Q: How can a binder hold a site where a few oily side chains sit among charged and polar ones, spread over helices, strands and loops? The target is S-adenosylmethionine decarboxylase proenzyme from the Microgenomates group, possibly just one domain of it, and the binder is a nanobody.

Target: MEPLRYHIIIDVNDVGDKELNDGPALSTFLNTLPGMIGMKVLNPPVVIEGVPENPGITGFVIIDFSHISIHTFTIYKKAMVDIFSCKKYSQEEALQAVLKHFNADRSKAKIKEVSWGL

Starting nanobody: EVQLVESGGGLVQPGGSLRLSCAASGFTFSSAYMAWFRQAPGKEREGVSGIFIYSGLTYYADSVKGRFTISSDNAKNTVYLQMNSLRPEDTAVYYCARLEYVYDDSGRFEPYAYWGKGTLVTVSS

A model of the two together, with the target as the first chain:
């Protein structure tokens, strides 16, 4: 079987300051999102506060089939989610989970599939 | 017209304290993200601390965590930087800034900052 890449980027706009900066909630979300898309967490998520020139938080989790990262940009009121996997997953289930976490409706999100060969 | 006026800089010995002030006008202060930057001779300008005025949410560079405290007085449209346990490497010109992003017609947005003139902090024995 050839290694494949199932890679989506989700931008969520008009997100509230609370949702963008809740480190404990982001850690919990990164612990639960992999299971919702058929993946297993291999190491507890890392969540780190941003710097004064770029306020927000960054979370990263290693899963059995690659990784998930989430960046928030509080000045922009924006969250960016990157789901990179070599195992197929439901993009719609991922999107709905992300929207719920950020208290946003679908009109506030843009999703793009990234297709690069290996 | 956005105006940012810093004060409180000066000469201080290592281990000492200073409090910087930034008086702001010309914009809606209560919804702003305000920050302190610094630039030492021969170095790039770096972020020191920031505050979202509405929420009180604060950010700090690792090099100043536990020593510096950012705060605001919304009635006076003023941001403060309390600097404790000062070190020679804190010597720099300190700038007050208002950071924002502006959307263009294509939906892209660009970072934009309004800067004060700066106030010099010298930490020397």
């Amino acid at each position: 079987m050839e290694p494949l890449r199932y890679h989506i980027i989700i931008d969520v706009n008009d997100v509230g300051d609370k949702e963008l900066n809740d480190g404990p909630a982001l850690s919990t979300f990164l612990n639960t999102l992999p299971g919702m898309i058929g993946m297993k967490v291999l190491n507890p998520p890392v969540v780190i506060e941003g710097v004064p020139e770029n306020p927000g938080i960054t979370g990263f989790v290693i899963i059995d089939f690659s990784h998930i990262s989430i960046h928030t940009f509080t000045i922009y009121k924006k969250a960016m989610v990157d789901i990179f996997s070599c195992k197929k997953y439901s993009q719609e289930e991922a999107l709905q989970a992300v929207l719920k976490h950020f208290n946003a409706d679908r009109s506030k999100a843009k999703i793009k599939e990234v297709s690069w060969g290996l | 017209e956005v105006q940012l006026v810093e004060s409180g800089g000066g000469l201080v010995q290592p281990g000492g304290s200073l409090r910087l002030s930034c008086a702001a006008s010309g914009f809606t202060f209560s919804s702003a993200y305000m920050a302190w930057f610094r630039q030492a001779p021969g170095k790039e300008r770096e972020g020191v601390s920031g505050i979202f005025i509405y929420s009180g949410l604060t950010y700090y560079a690792d090099s100043v965590k536990g020593r510096f405290t950012i705060s605001s007085d919304n009635a006076k449209n003023t941001v403060y930087l309390q600097m404790n346990s000062l070190r020679p490497e804190d010597t720099a010109v300190y700038y007050c800034a208002r950071l924002e992003y502006v959307y263009d017609d294509s939906g892209r947005f660009e970072p934009y900052a309004y800067w004060g003139k700066g106030t010099l902090v010298t930490v020397s024995s």

A: It has to cover the nonpolar surface without leaving buried polar groups unpartnered. All structures and outcomes here are computed rather than measured. Numbering runs sequentially along each chain and follows no antibody scheme. Each mutant is compared with the working design, the best one so far.

Q: Tyr59Ser with Leu99Tyr: keep or toss?

A: Toss; predicted binding worsens. In CDR2, Tyr59 hydrogen-bonds to the target's Asn21 and Gly56 backbone and lies against Glu49, Pro52 and Pro55. In CDR3, Leu99 touches the target's Ile75. The mutant has no reliable modelled placement, so lost ring surface and added bulk are both possible causes.

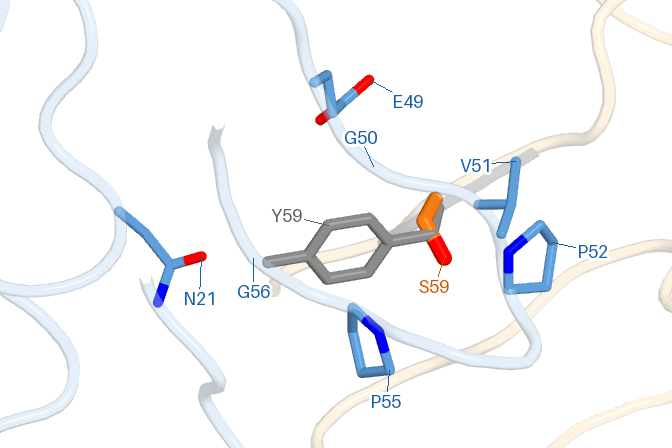
Tyr59Ser overlaid on the earlier pose near target Asn21, Pro55 and Gly56, with the old side chain gray, the new one orange and target residues blue. Each close-up shows one of several predicted models, with close polar atoms joined by dashes; a bond that most other predictions lack is treated as absent in the text.

Q: Is Phe52Asn with Tyr59Phe expected to keep, gain or lose binding?

A: It is likely to lose binding. Phe52, in CDR2, covers the target's Pro55, Thr74 and Ile75, a largely nonpolar patch that may suit an amide poorly. Position 59 also loses its hydroxyl. With no dependable pose, the two effects cannot be separated.

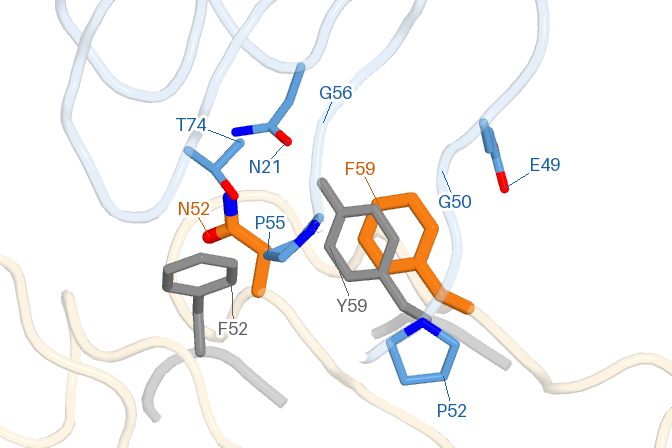
Phe52Asn and Tyr59Phe near target Asn21, Pro55, Gly56 and Thr74.

Q: Should Phe109Leu go into the affinity-maturation round?

A: Yes; it is predicted to boost binding and joins the working design. This CDR3 phenylalanine touches the target's Tyr76 and Lys78, whereas leucine touches only Tyr76. The smaller side chain may fit more comfortably, though the contacts alone do not explain the gain.

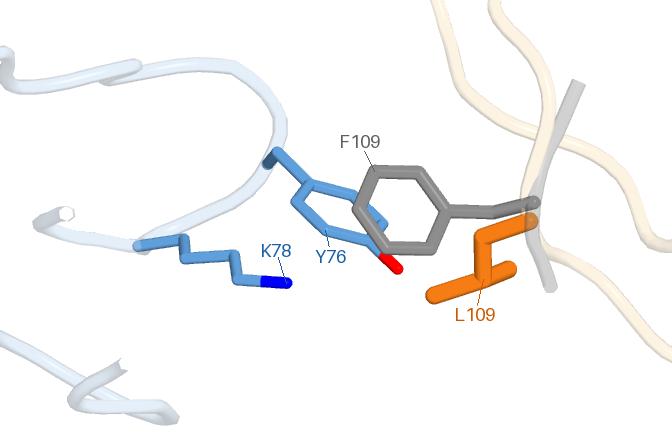
Phe109Leu beside target Tyr76 and Lys78.

Q: How does Leu57Tyr with Glu110Leu alter recognition of the target?

A: Predicted recognition worsens sharply. Leu57, in CDR2, rests against the target's Asn21, while Glu110, in CDR3, has no lasting contact. The mutant cannot be placed with confidence, and either substitution could be responsible.

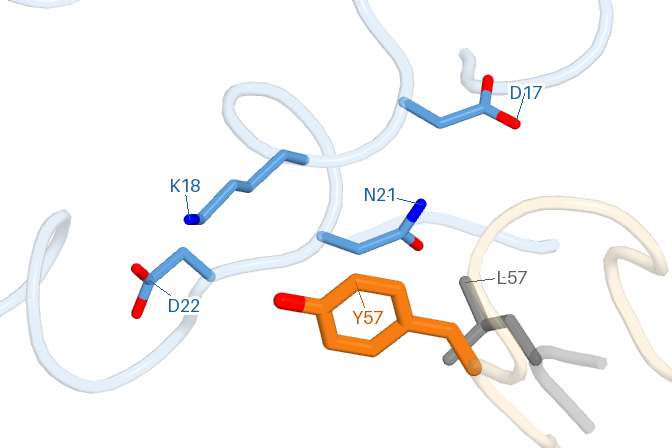
Leu57Tyr near target Asp17, Lys18, Asn21 and Asp22.

Q: Val102Thr, Tyr103Glu and Tyr112Lys together: keep or toss?

A: Keep all three; predicted binding improves. None of these CDR3 positions holds steady contact with the target before or after, but the binder's Ser55 gains a hydrogen bond to the target's Asp17. More polar side chains may shift the loop or the binder's seating, an indirect effect that cannot be assigned to any one of them.

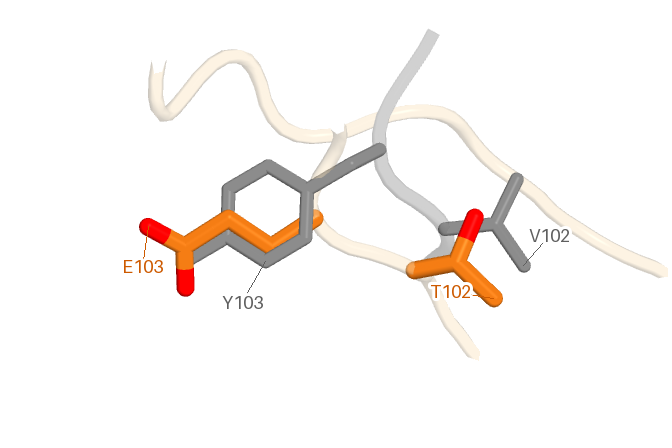
Val102Thr and Tyr103Glu, with no target residue close enough to draw.

Q: Is Glu100Gly with Tyr101Asp likely to keep, gain or lose binding?

A: It is likely to lose binding. CDR3 position 100 only grazes the target's Ile75 either way. Tyr101 lies against the target's Ile75 and Tyr76, but aspartate merely brushes Ile75, and the binder's Tyr59 loses contact with the target's Gly50. A short, charged side chain probably covers this patch badly, and glycine may loosen the loop.

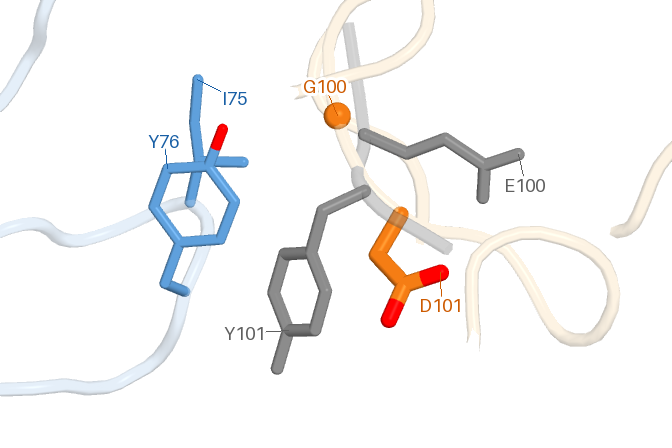
Glu100Gly and Tyr101Asp near target Ile75 and Tyr76.

Q: Should Leu57Tyr with Tyr59Phe go into affinity maturation?

A: Yes; the pair is predicted to boost binding, and both are carried forward. Tyr57 reaches the target's Lys18 as well as Asn21, and the binder's Phe52 now meets the target's Asp17. Phe59 gives up the hydrogen bonds and the contacts with target Gly50 and Pro52, but lies against Asn21, Glu49, Pro55 and Gly56. Broader coverage of the helix may outweigh those losses. Both substitutions appeared in losing mutants, so their earlier partners or the background evidently mattered.

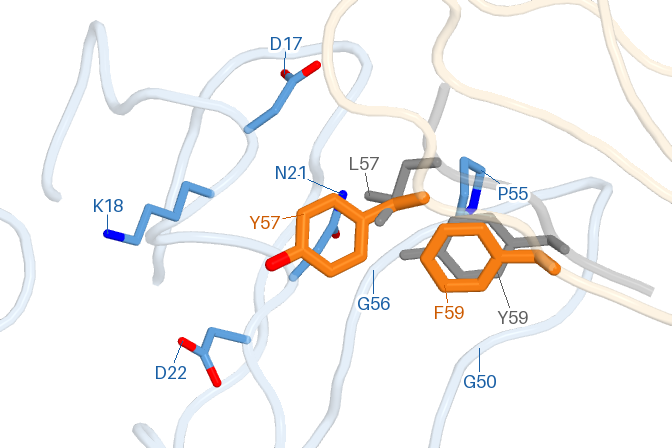
Leu57Tyr and Tyr59Phe near target Lys18, Asn21, Pro55 and Gly56.

Q: What does Tyr33His do to recognition?

A: Predicted recognition becomes far worse, with no trustworthy pose. Tyr33, in CDR1, hydrogen-bonds to the backbone of the target's Pro52 while its ring sits against Pro55 and Ile75. Histidine is shorter and more polar, and probably cannot do both jobs.

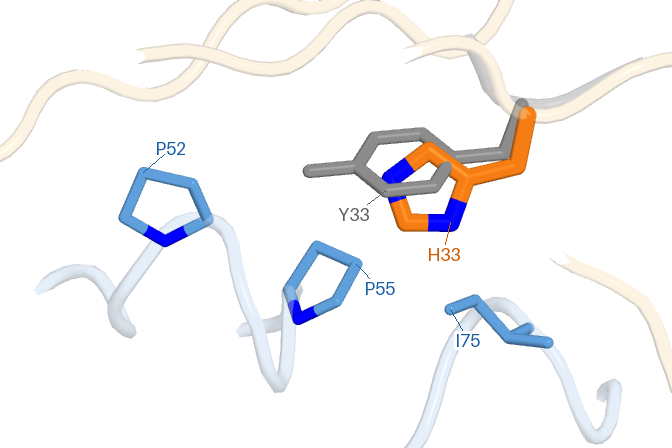
Tyr33His overlaid on the earlier pose near target Pro52, Pro55 and Ile75.

Q: Phe52Leu with Leu99Gly: keep or toss?

A: Toss; predicted binding falls steeply. Phe52 spans the target's Asp17, Pro55, Thr74 and Ile75, but leucine retains only Thr74. Gly99 loses hold of Ile75, and the binder's Phe59 comes away from the target's Asn21 and Glu49. Shrinking both side chains likely leaves a gap around Ile75.

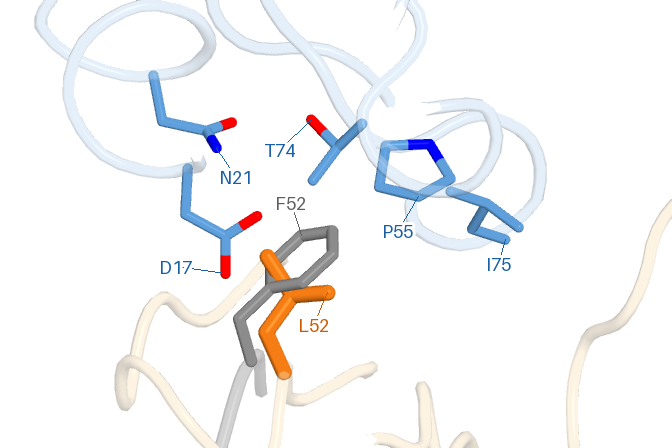
Phe52Leu near target Asp17, Pro55, Thr74 and Ile75.

Q: Would Phe59Tyr with Leu109Pro keep, gain or lose binding?

A: It is likely to keep about the same binding, so the working design stands. Tyr59 restores the hydrogen bonds to the target's Asn21 and Gly56 backbone, along with contacts to Gly50 and Pro52. The binder's Phe52 also reaches Asn21, and Pro109 touches the target's Tyr76 as leucine does. The bonds may only repay the cost of taking the hydroxyl out of water, or proline may offset a gain.

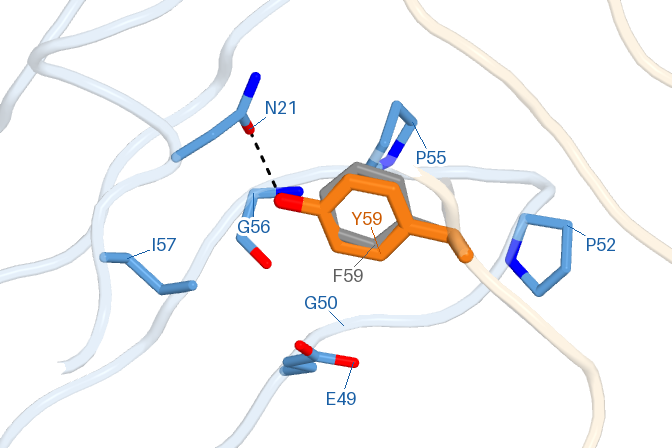
Phe59Tyr near target Asn21, Gly50, Pro52 and Gly56.

Q: Does Ser55His with Leu109Ile belong in affinity maturation?

A: No; it is predicted to undermine binding. In CDR2, histidine touches the target's Asp17 without serine's hydrogen bond. The binder's Phe52 loses Asp17, and its Phe59 trades the target's Asn21 for Gly50. Ile109 still meets the target's Tyr76, so the contacts point more toward position 55, though neither substitution is isolated.

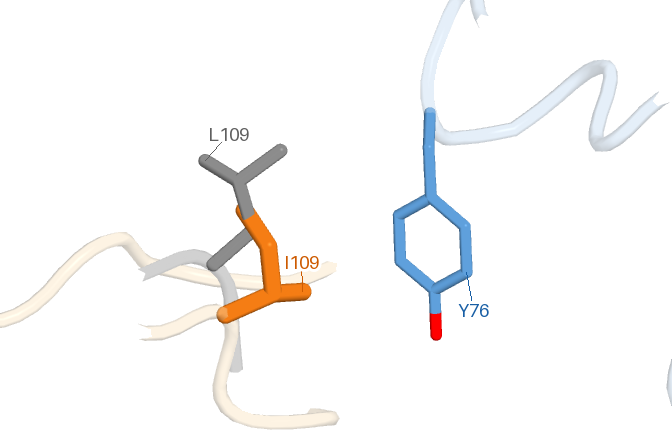
Leu109Ile beside target Tyr76.

Q: How does Tyr33Lys with Leu109Phe alter recognition?

A: Predicted recognition is much poorer, and no reliable pose emerges. Lysine puts a flexible, charged chain where a ring meets the target's Pro55 and Ile75, which is plausibly costly. Phe109 also reverses an earlier gain beside the target's Tyr76.

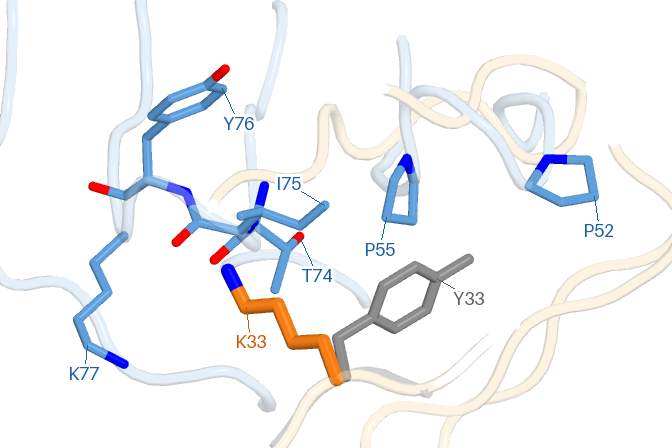
Tyr33Lys overlaid on the earlier pose near target Pro52, Pro55 and Ile75.

Q: Leu99Ile with Tyr101Trp: keep or toss?

A: Toss; predicted binding worsens. Position 99 still touches the target's Ile75, and position 101 both Ile75 and Tyr76, while the binder's Phe52 loses the target's Asp17. Different branching or a larger ring may nudge the binder, but the contacts explain little.

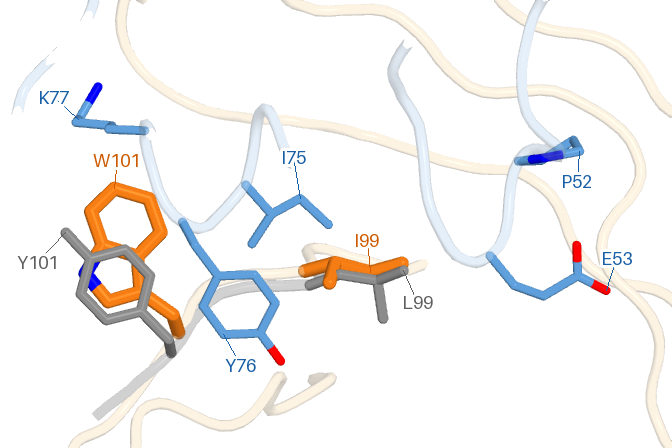
Leu99Ile and Tyr101Trp near target Ile75 and Tyr76.

Q: Is Tyr57Phe with Tyr101Pro expected to keep, gain or lose binding?

A: It is likely to gain binding, and both enter the working design. Phe57 adds the target's Asp17 to Lys18 and Asn21. Pro101 keeps the target's Ile75 and Tyr76, and the backbone of the binder's Glu110 gains a hydrogen bond to Tyr76. The binder's Phe52 and Phe59 lose target Asp17 and Glu49, respectively. Proline may brace CDR3 while supplying a compact nonpolar surface, but the credit belongs to the pair.

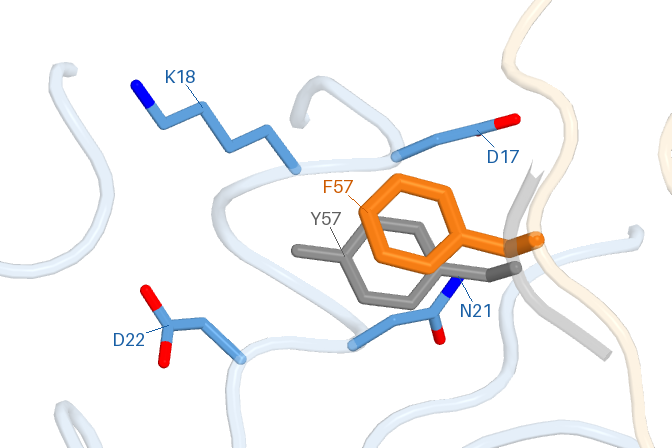
Tyr57Phe near target Asp17, Lys18 and Asn21.

Q: Should Gly50Tyr with Glu110Trp go into affinity maturation?

A: No; predicted binding drops heavily, leaving no credible pose. The binder's Gly50, in CDR2, just skims the target's Pro52, so there may be no room for a ring. Tryptophan could also disturb the backbone bond from position 110 to the target's Tyr76.

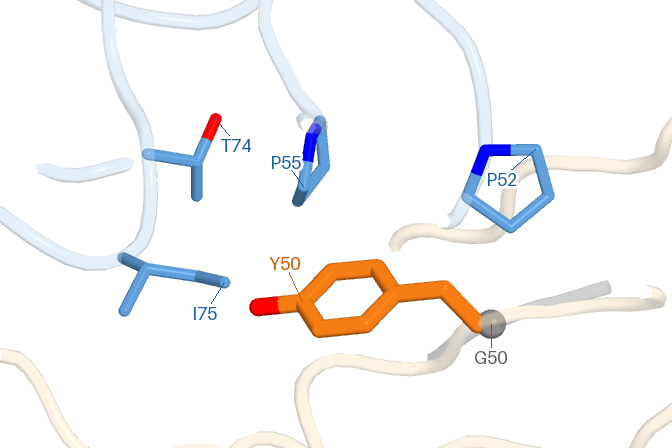
Gly50Tyr near target Pro52, Pro55, Thr74 and Ile75.

Q: How does Tyr33Phe with Pro111Val affect recognition?

A: Predicted recognition worsens greatly. Phe33 keeps the target's Pro55 and Ile75 but cannot hydrogen-bond to the Pro52 backbone. In CDR3, position 111 moves from the target's Ile75 to Tyr76. The missing hydroxyl is a plausible cause, consistent with the histidine and lysine mutants, though losing proline may contribute.

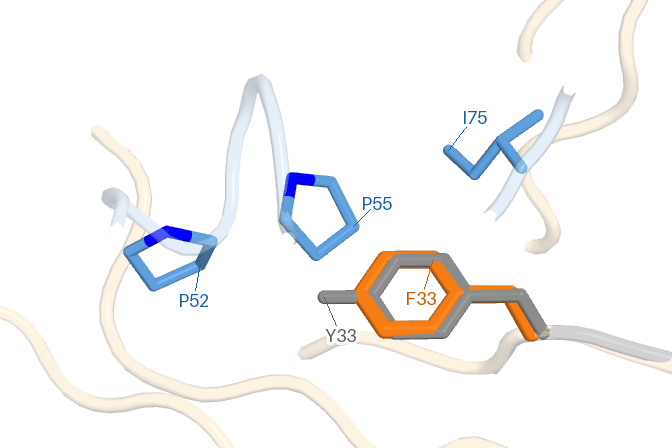
Tyr33Phe near target Pro52, Pro55 and Ile75.

Q: Phe59Met with Pro111Val: keep or toss?

A: Toss; predicted binding worsens. Methionine keeps the target's Pro55 but exchanges Asn21 and Gly56 for Val51 and Pro52. Val111 again leaves the target's Ile75 for Tyr76, this time with a backbone hydrogen bond, and the binder's Lys65 forms a salt bridge with the target's Glu49. These additions apparently fail to make up for the lost ring and proline.

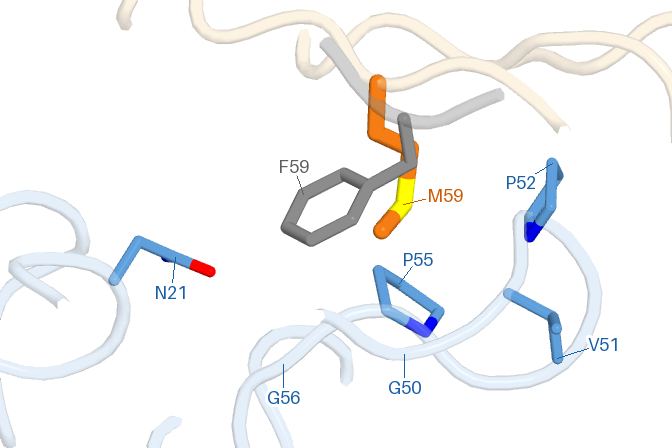
Phe59Met near target Asn21, Val51, Pro52, Pro55 and Gly56.

Q: Which design is best overall?

A: The one reached with Tyr57Phe and Tyr101Pro. It carries Phe57, Phe59, Pro101, Thr102, Glu103, Leu109 and Lys112, has a confidently modelled interface, and is predicted to bind far better than the start.

Final nanobody: EVQLVESGGGLVQPGGSLRLSCAASGFTFSSAYMAWFRQAPGKEREGVSGIFIYSGFTFYADSVKGRFTISSDNAKNTVYLQMNSLRPEDTAVYYCARLEPTEDDSGRLEPKAYWGKGTLVTVSS

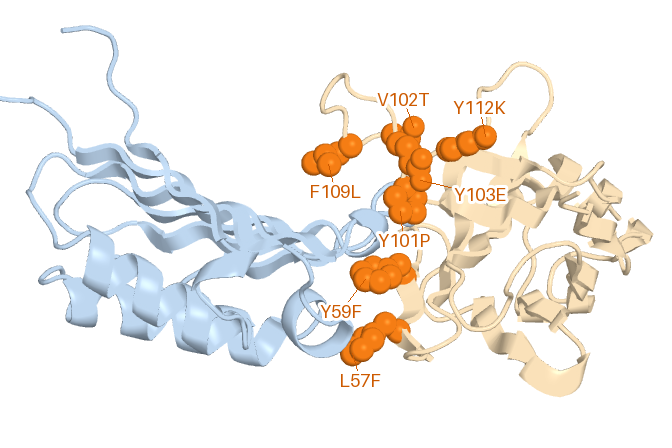
The final complex, with the target pale blue, the binder pale orange and side chains that differ from the start as orange spheres.

Q: What does this target want from a binder?

A: The predictions favor nonpolar cover over the target's Pro55, Ile75 and Tyr76, with a few well-placed hydrogen bonds. On the binder, that means Tyr33, whose hydroxyl reaches the target's Pro52 backbone, and aromatic rings at 52, 57 and 59, with phenylalanine or tyrosine plausible at 59. Small, polar Ser55 suits the target's Asp17. In CDR3, Leu99, Pro101, Leu109 and Pro111 fit around the target's Ile75 and Tyr76, while the backbones of Thr102 and Glu110 bond to Tyr76. Framework Phe37 and Gly47 meet the target's Glu53, though neither is varied here.

The predictions argue most directly against replacing Tyr33, and favor leucine over phenylalanine at 109. From combined substitutions, and so less firmly, they discourage shrinking 52, 59 or 99, putting charge at 101, replacing Pro111, and placing bulky side chains at 50, 55 or 110.